# Substitutions in a minibinder against a Faecalibacterium DUF4411 domain-containing protein

Target sequence: MNQEVFLIDTNALLTPHLMYYPFDLAPSFWEQLEEKLKDGSVVLLDMVKNEITEGHDELSNWMKSLQGINIIDHRTPEIIEKYSRVLGAVQSNTCYKQSALAEWSRESVADPWLIATAAVRKLTIVTFEKKNGGLSPKNPSKNAKIPDVAIEFGVSVCDLYYMMRSLSFRL

Starting binder: MDFDLSSYISKENREEIKELEEKLEEAYKERGEKGMEKLLRKIRKNASPFITAVIRAYAEYLSLKSEAEQ

Predicted starting complex, target first:
């Protein structure tokens, strides 16, 4: 039986830490997430891990303390090729302004890498981002959003609660 | 696996990217990663962020493919 494997974006870690599951009130969320990172039900892009560890808070300390978790190196030939295709899709889409493409073209921005990685590795992206319901060529968007672009690459996107239910989190 | 972007990139950008990819391949062949680094700095100064990102990705791809073939 094929098991759905989840790739968590940065905000799907930041938002729970700041708003829903602070470490002092919901430590069991973070304990269960650690278990899923170790068993490979949840995987982490190296860029996302690095972004979190550059912080100076409990989330950064938690991330640094993790051992034996499943991290994907974005620098593989297949992922690099797909990344260029993701940027190309945004470039050719008249629903986006040049500023959206320029932002996703920045070296530090993980979003196109998340889509590329999920496409190559058959992963479901976990994000709080929402589709842009007003996306059209008549009023091009300043921002590309993961849910809108991921569809073009056959990549499923879900929120944190879908992942938690799928993996039987119990708080 | 071919690094083929033709279905995702406008014709004008494809031609510019192909020209830069060829220059990058030649720089790599002559001087390895240092040659690519020098060319990438010139590209960053003169090309759009999009072109720069795609060519930087290609440089990494060349390095990885060359290591795998050794």
């Amino acid at each position: 039986m094929n098991q759905e494997v989840f790739l968590i974006d940065t905000n799907a870690l930041l938002t729970p830490h700041l708003m829903y599951y602070p470490f002092d009130l919901a430590p069991s969320f973070w304990e269960q997430l650690e278990e899923k990172l170790k068993d490979g039900s949840v995987v982490l892009l190296d860029m996302v891990k690095n972004e979190i560890t550059e912080g100076h808070d409990e989330l950064s300390n938690w991330m640094k303390s993790l051992q034996g978790i499943n991290i994907i190196d974005h620098r593989t030939p297949e992922i690099i090729e797909k990344y260029s295709r993701v940027l190309g899709a945004v470039q050719s889409n008249t629903c986006y302004k040049q500023s959206a493409l320029a932002e996703w073209s920045r070296e530090s921005v993980a979003d196109p890498w998340l889509i590329a990685t999920a496409a190559v590795r058959k992963l479901t992206i976990v994000t709080f981002e929402k589709k842009n319901g007003g996306l059209s060529p008549k009023n091009p968007s300043k921002n590309a959003k993961i849910p809108d672009v991921a569809i073009e690459f056959g990549v499923s996107v879900c929120d944190l609660y879908y992942m938690m239910r799928s993996l039987s989190f119990r708080l | 696996m071919d690094f083929d972007l033709s279905s995702y990139i406008s014709k004008e950008n494809r031609e510019e990217i192909k020209e830069l990819e060829e220059k990058l391949e030649e720089a790599y062949k002559e001087r390895g990663e240092k040659g690519m680094e020098k060319l990438l700095r010139k590209i960053r100064k003169n090309a759009s962020p999009f072109i720069t990102a795609v060519i930087r990705a290609y440089a990494e791809y060349l390095s990885l493919k060359s290591e795998a073939e050794q």

Every structure and binding effect described here is a computational prediction, not a measurement.

## L5I/V54Y

L5I/V54Y is expected to leave the complex about as strong as before. The binder's loop residue Leu5 lies against target Ser84 and Arg85, contacts that isoleucine fails to hold. On helix 3, Tyr54 meets Ser84 more fully than valine, while binder Met1 loses contact. These changes may offset each other, and the starting binder remains the working design.

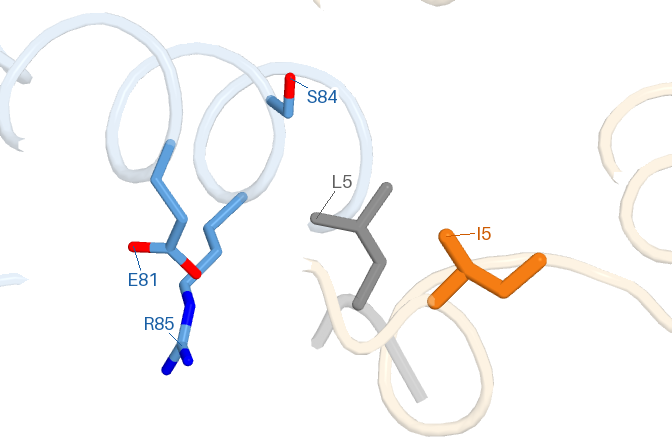
L5I near target Glu81, Ser84 and Arg85, with the old side chain gray, the new one orange and target residues blue. Dashes in these pictures mark polar contacts in a single prediction; the discussion ignores those that don't recur across predictions.

## Y61E

Under Y61E, predicted binding is far worse. The binder's Tyr61, on helix 3, rests against target Pro77, whereas the mutant has no reliable modelled placement. Charged glutamate is probably a poor replacement for an aromatic ring against nonpolar proline.

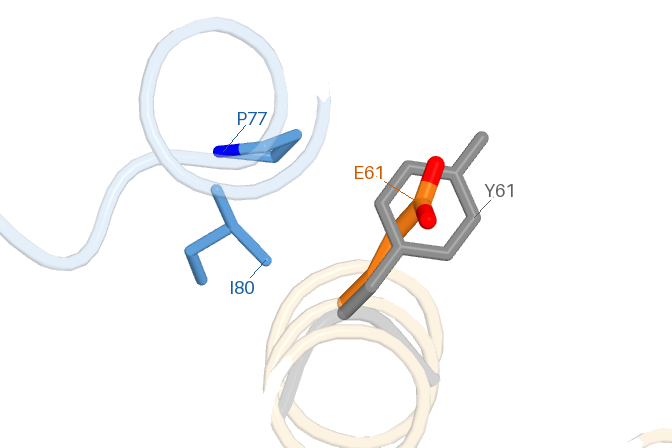
Y61E laid onto the earlier pose, beside target Pro77 and Ile80.

## L5A/F50G

L5A/F50G is a large predicted loss for binding. The binder's Phe50, on helix 3, covers target Leu87, Gly88, Gln91 and Leu101. Glycine removes that cover and can destabilize a helix, while alanine shortens Leu5. The mutant cannot be placed with confidence, and either substitution could be responsible.

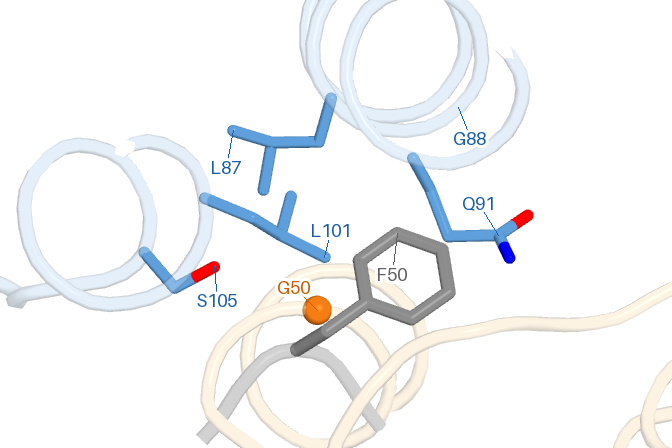
F50G laid onto the earlier pose, with target Leu87, Gly88, Gln91, Leu101 and Ser105.

## S63R

For the S63R mutant, predicted affinity rises. Neither serine nor arginine at this helix 3 position keeps contact with the target, so any benefit seems indirect. Binder Tyr8 gains a hydrogen bond to target Arg85, and binder Glu60 a salt bridge to target Arg75, although Leu5 and Tyr8 lose some packing. S63R enters the working design.

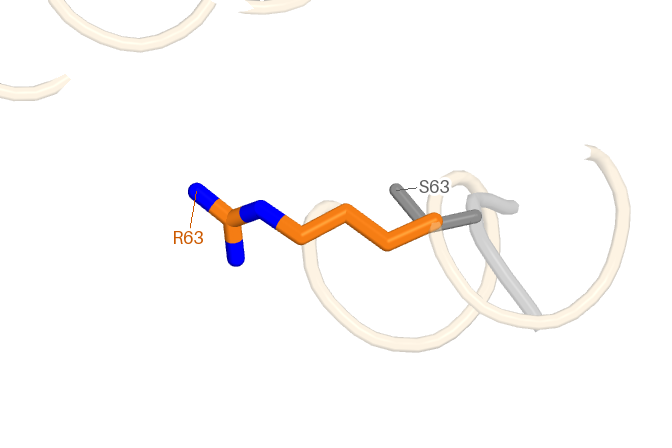
S63R, with no target residue close enough to be drawn.

## L5I/N13G

The computed effect of L5I/N13G is roughly neutral. Binder Ile5 reaches target Arg85 as well as Ser84, while glycine on helix 1 removes Asn13's slight contact with target Gln91. New hydrogen bonds from the binder's loop to target Gln91 and Ser92 may balance the loss of the Glu60 salt bridge. The working design is unchanged.

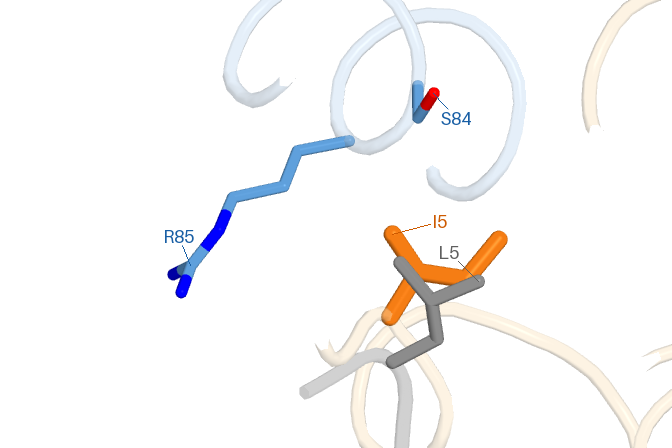
L5I beside target Ser84 and Arg85.

## F50I/V54I

F50I/V54I is predicted to make the binder bind more tightly than the working design. Binder Ile50 keeps phenylalanine's contacts with target Leu87, Gln91 and Leu101, giving up Gly88. Ile54, one carbon larger than valine, settles against target Ser84, which valine only grazed. In the loop, binder Phe3 gains target Pro77, Leu5 gains Ile80, and Tyr8 moves its hydrogen bond from Arg85 to Glu81.

The two isoleucines may fit this surface more closely, though their contributions cannot be separated. Both are carried forward.

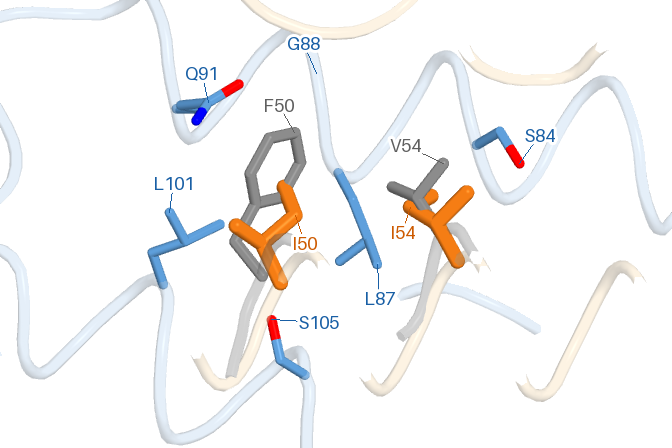
F50I/V54I with target Ser84, Leu87, Gly88, Gln91, Leu101 and Ser105.

## A57H/Y61E

A57H/Y61E is expected to weaken the complex greatly. The binder's Ala57, on helix 3, sits against target Tyr83, and Tyr61 now only brushes target Ile80. No dependable arrangement emerges for the mutant. Histidine may crowd the site, but Y61E was already damaging alone and could account for the result.

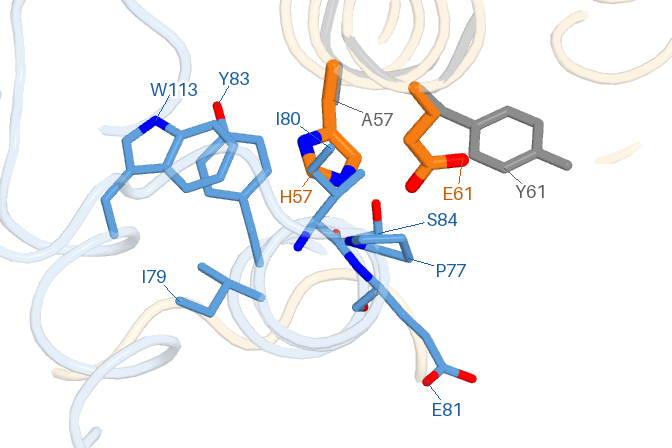
A57H/Y61E laid onto the earlier pose, with target Pro77, Ile79, Ile80, Glu81, Tyr83, Ser84 and Trp113.

## P49M

Under P49M, modelled binding is much worse. The binder's Pro49 touches target Ala102, and methionine keeps that contact while adding Ser105. The contacts therefore do not explain the loss. One possibility is that rigid proline helps set the shape of this end of helix 3.

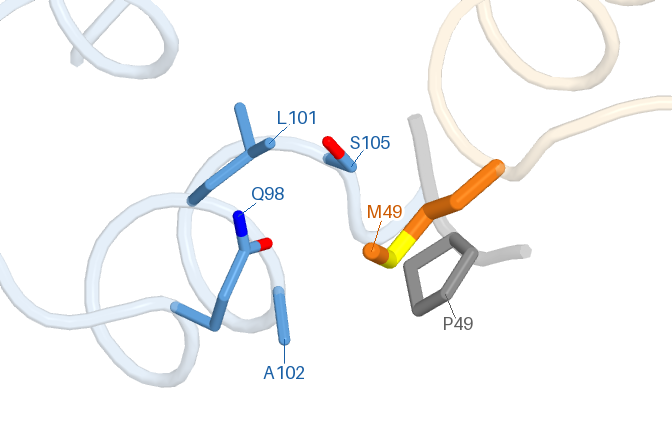
P49M near target Gln98, Leu101, Ala102 and Ser105.

## E60A

E60A is a large computed loss for binding. Alanine on the binder's helix 3 still touches target Arg75 but cannot form glutamate's salt bridge. The binder's loop also rearranges: Leu5 leaves target Ile80, and Tyr8 trades Glu81 for Gly88 and Ala89. In this design, the charge pair may help hold the binder in position.

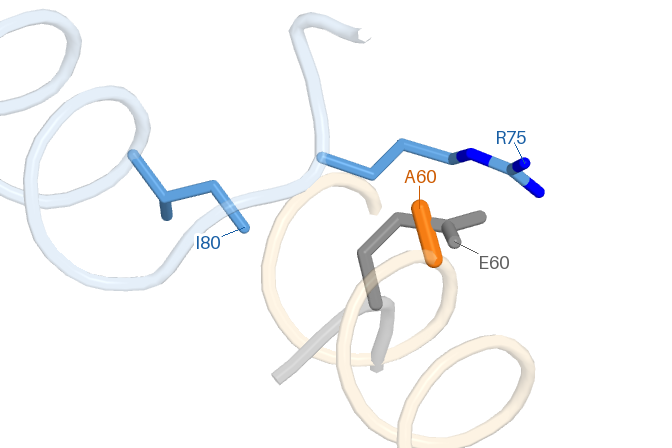
E60A beside target Arg75 and Ile80.

## L5N/Y8N

For the L5N/Y8N mutant, predicted affinity falls steeply. Binder Leu5 had covered target Ile80 and Ser84, while Tyr8 lay along Glu81, Ser84 and Arg85 and hydrogen-bonded to Glu81. The binder now shifts, with Asn5 skimming target Glu152 and Asn8 meeting Gly88 and Ala89. Binder Phe3 also loses target Pro77 and Ile80. Together, the small polar replacements probably offer too little surface to anchor the loop.

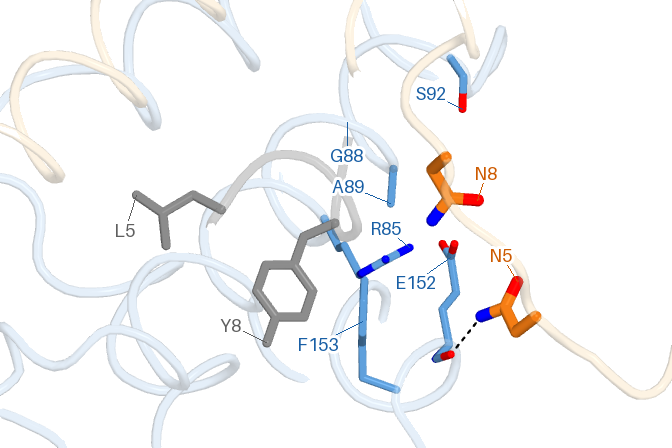
Y8N/L5N, with the old binder laid onto the new pose, near target Arg85, Gly88, Ala89, Ser92, Glu152 and Phe153.

## I54A

The predicted effect of I54A is strongly unfavorable. Binder Ile54 fills the space against target Ser84, and with alanine the position of the binder becomes uncertain. Valine and tyrosine were accommodated in earlier designs, which suggests a need for more bulk than a methyl group provides.

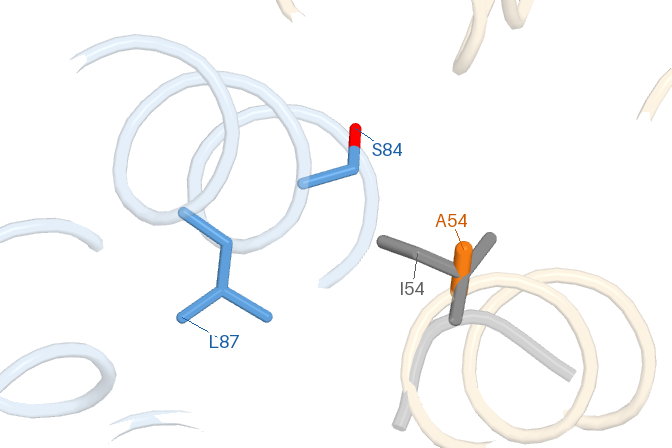
I54A near target Ser84 and Leu87.

## A57Q/L64F

A57Q/L64F is predicted to make the binder far weaker than the working design. On helix 3, Ala57 faces target Tyr83, and Leu64 rests on target Thr76 and Pro77. The mutant yields no trustworthy complex. As with histidine, a larger residue at 57 may not fit, but neither has been tried alone.

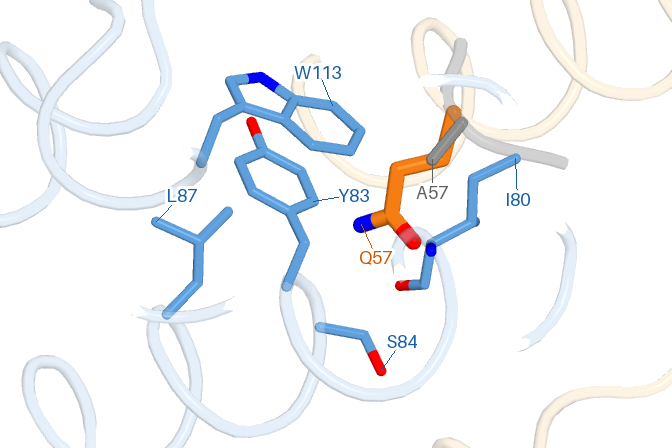
A57Q among target Ile80, Tyr83, Ser84, Leu87 and Trp113.

## I9V/A53V

I9V/A53V is expected to weaken the complex severely. The binder's loop residue Ile9 lightly touches target Ser84, Gly88 and Gln91, while Ala53 on helix 3 sits against target Ser105. The mutant's placement is unresolved. Branched valine may crowd position 53, though shortening Ile9 could also matter.

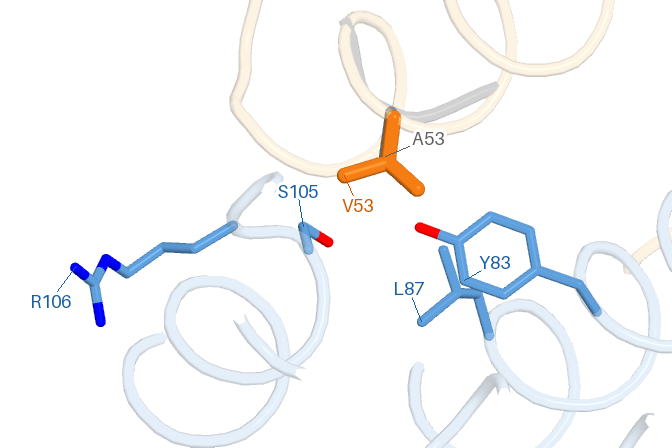
A53V laid onto the earlier pose, with target Tyr83, Leu87, Ser105 and Arg106.

## S10K/L64Y

Under S10K/L64Y, predicted binding is better. In the binder's loop, Lys10 keeps the backbone hydrogen bond to target Gln91 and replaces serine's side-chain hydrogen bond with packing. Tyr64 retains leucine's contacts with target Thr76 and Pro77, and binder Tyr61 regains Pro77. Aromatic rings often stack well against proline, which may help, although neither substitution is isolated. Both join the working design.

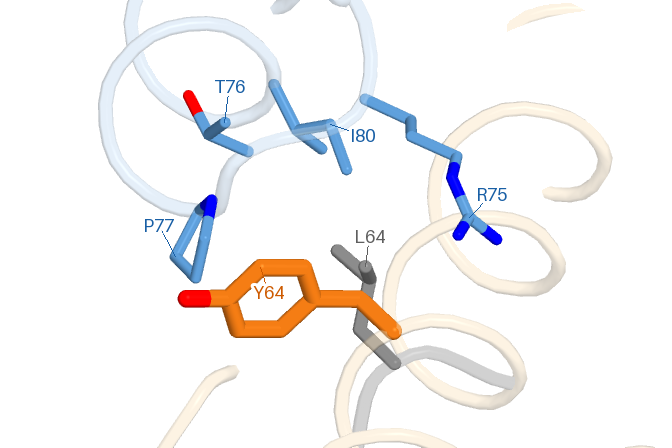
L64Y with target Arg75, Thr76, Pro77 and Ile80.

## S7T/E60A

S7T/E60A is roughly binding-neutral in the prediction. Neither residue at loop position 7 holds contact with the target. Binder Ala60 touches target Arg75 as glutamate did, while binder Arg56 loses its hydrogen bond to the backbone of target Ser105. Glu60 makes no salt bridge in the current working design, which may explain why its removal costs less than before. The substitutions are not kept.

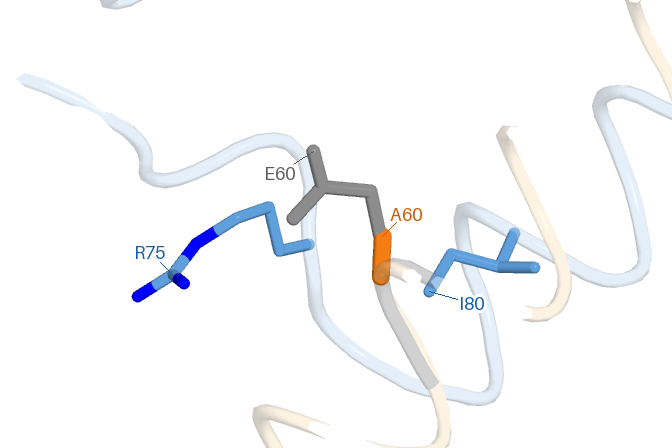
E60A near target Arg75 and Ile80.

## I50L

For the I50L mutant, predicted affinity stays about level. Binder Leu50 meets target Leu87, Gln91 and Leu101 just as isoleucine does, suggesting that this patch needs nonpolar bulk more than a particular branching. The working design keeps Ile50.

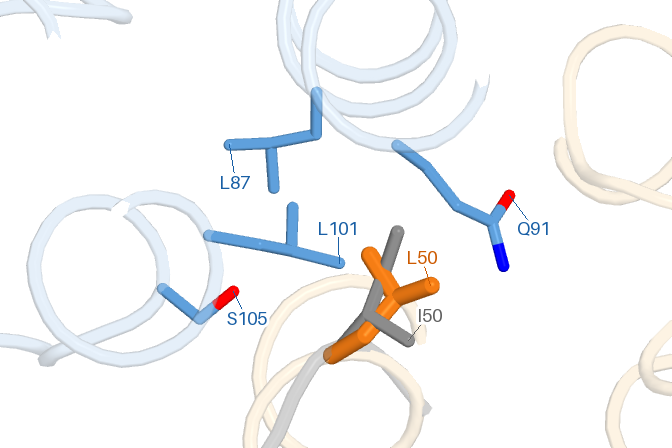
I50L with target Leu87, Gln91, Leu101 and Ser105.

## The resulting design

The best design combines S10K, F50I, V54I, S63R and L64Y. It is predicted to bind far better than the starting binder, with a confidently modelled interface.

Final binder: MDFDLSSYIKKENREEIKELEEKLEEAYKERGEKGMEKLLRKIRKNASPIITAIIRAYAEYLRYKSEAEQ

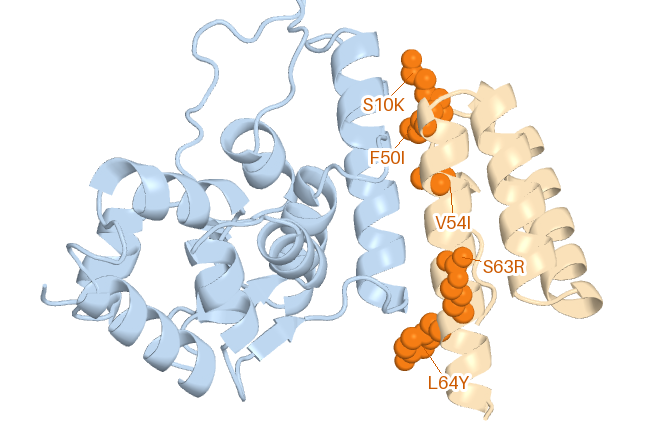
The final complex, with the target pale blue, the binder pale orange and side chains that differ from the start as orange spheres.

## What this target wants from a binder

The predictions favor nonpolar bulk along the binder's helix 3: isoleucine or leucine at 50 against target Leu87 and Leu101, isoleucine at 54 against Ser84, and tyrosines at 61 and 64 around Pro77. They also favor keeping Pro49 and the small alanines at 53 and 57, although the evidence for the alanines comes only from paired substitutions.

In the binder's loop, Phe3, Leu5 and Tyr8 cover the target helix from Pro77 to Arg85, and the backbone at 10 hydrogen-bonds to target Gln91. Binder Arg56 bonds to the backbone of target Ser105. An acidic partner for target Arg75 appears useful, a role that binder Glu67 fills in the final model. Arg63 is favored despite making no steady contact.

The predictions argue against glutamate at 61, alanine at 54, methionine at 49, shrinking positions 5 and 50 together, and placing asparagine at both 5 and 8. Alanine at 60 appears costly where it removes a salt bridge.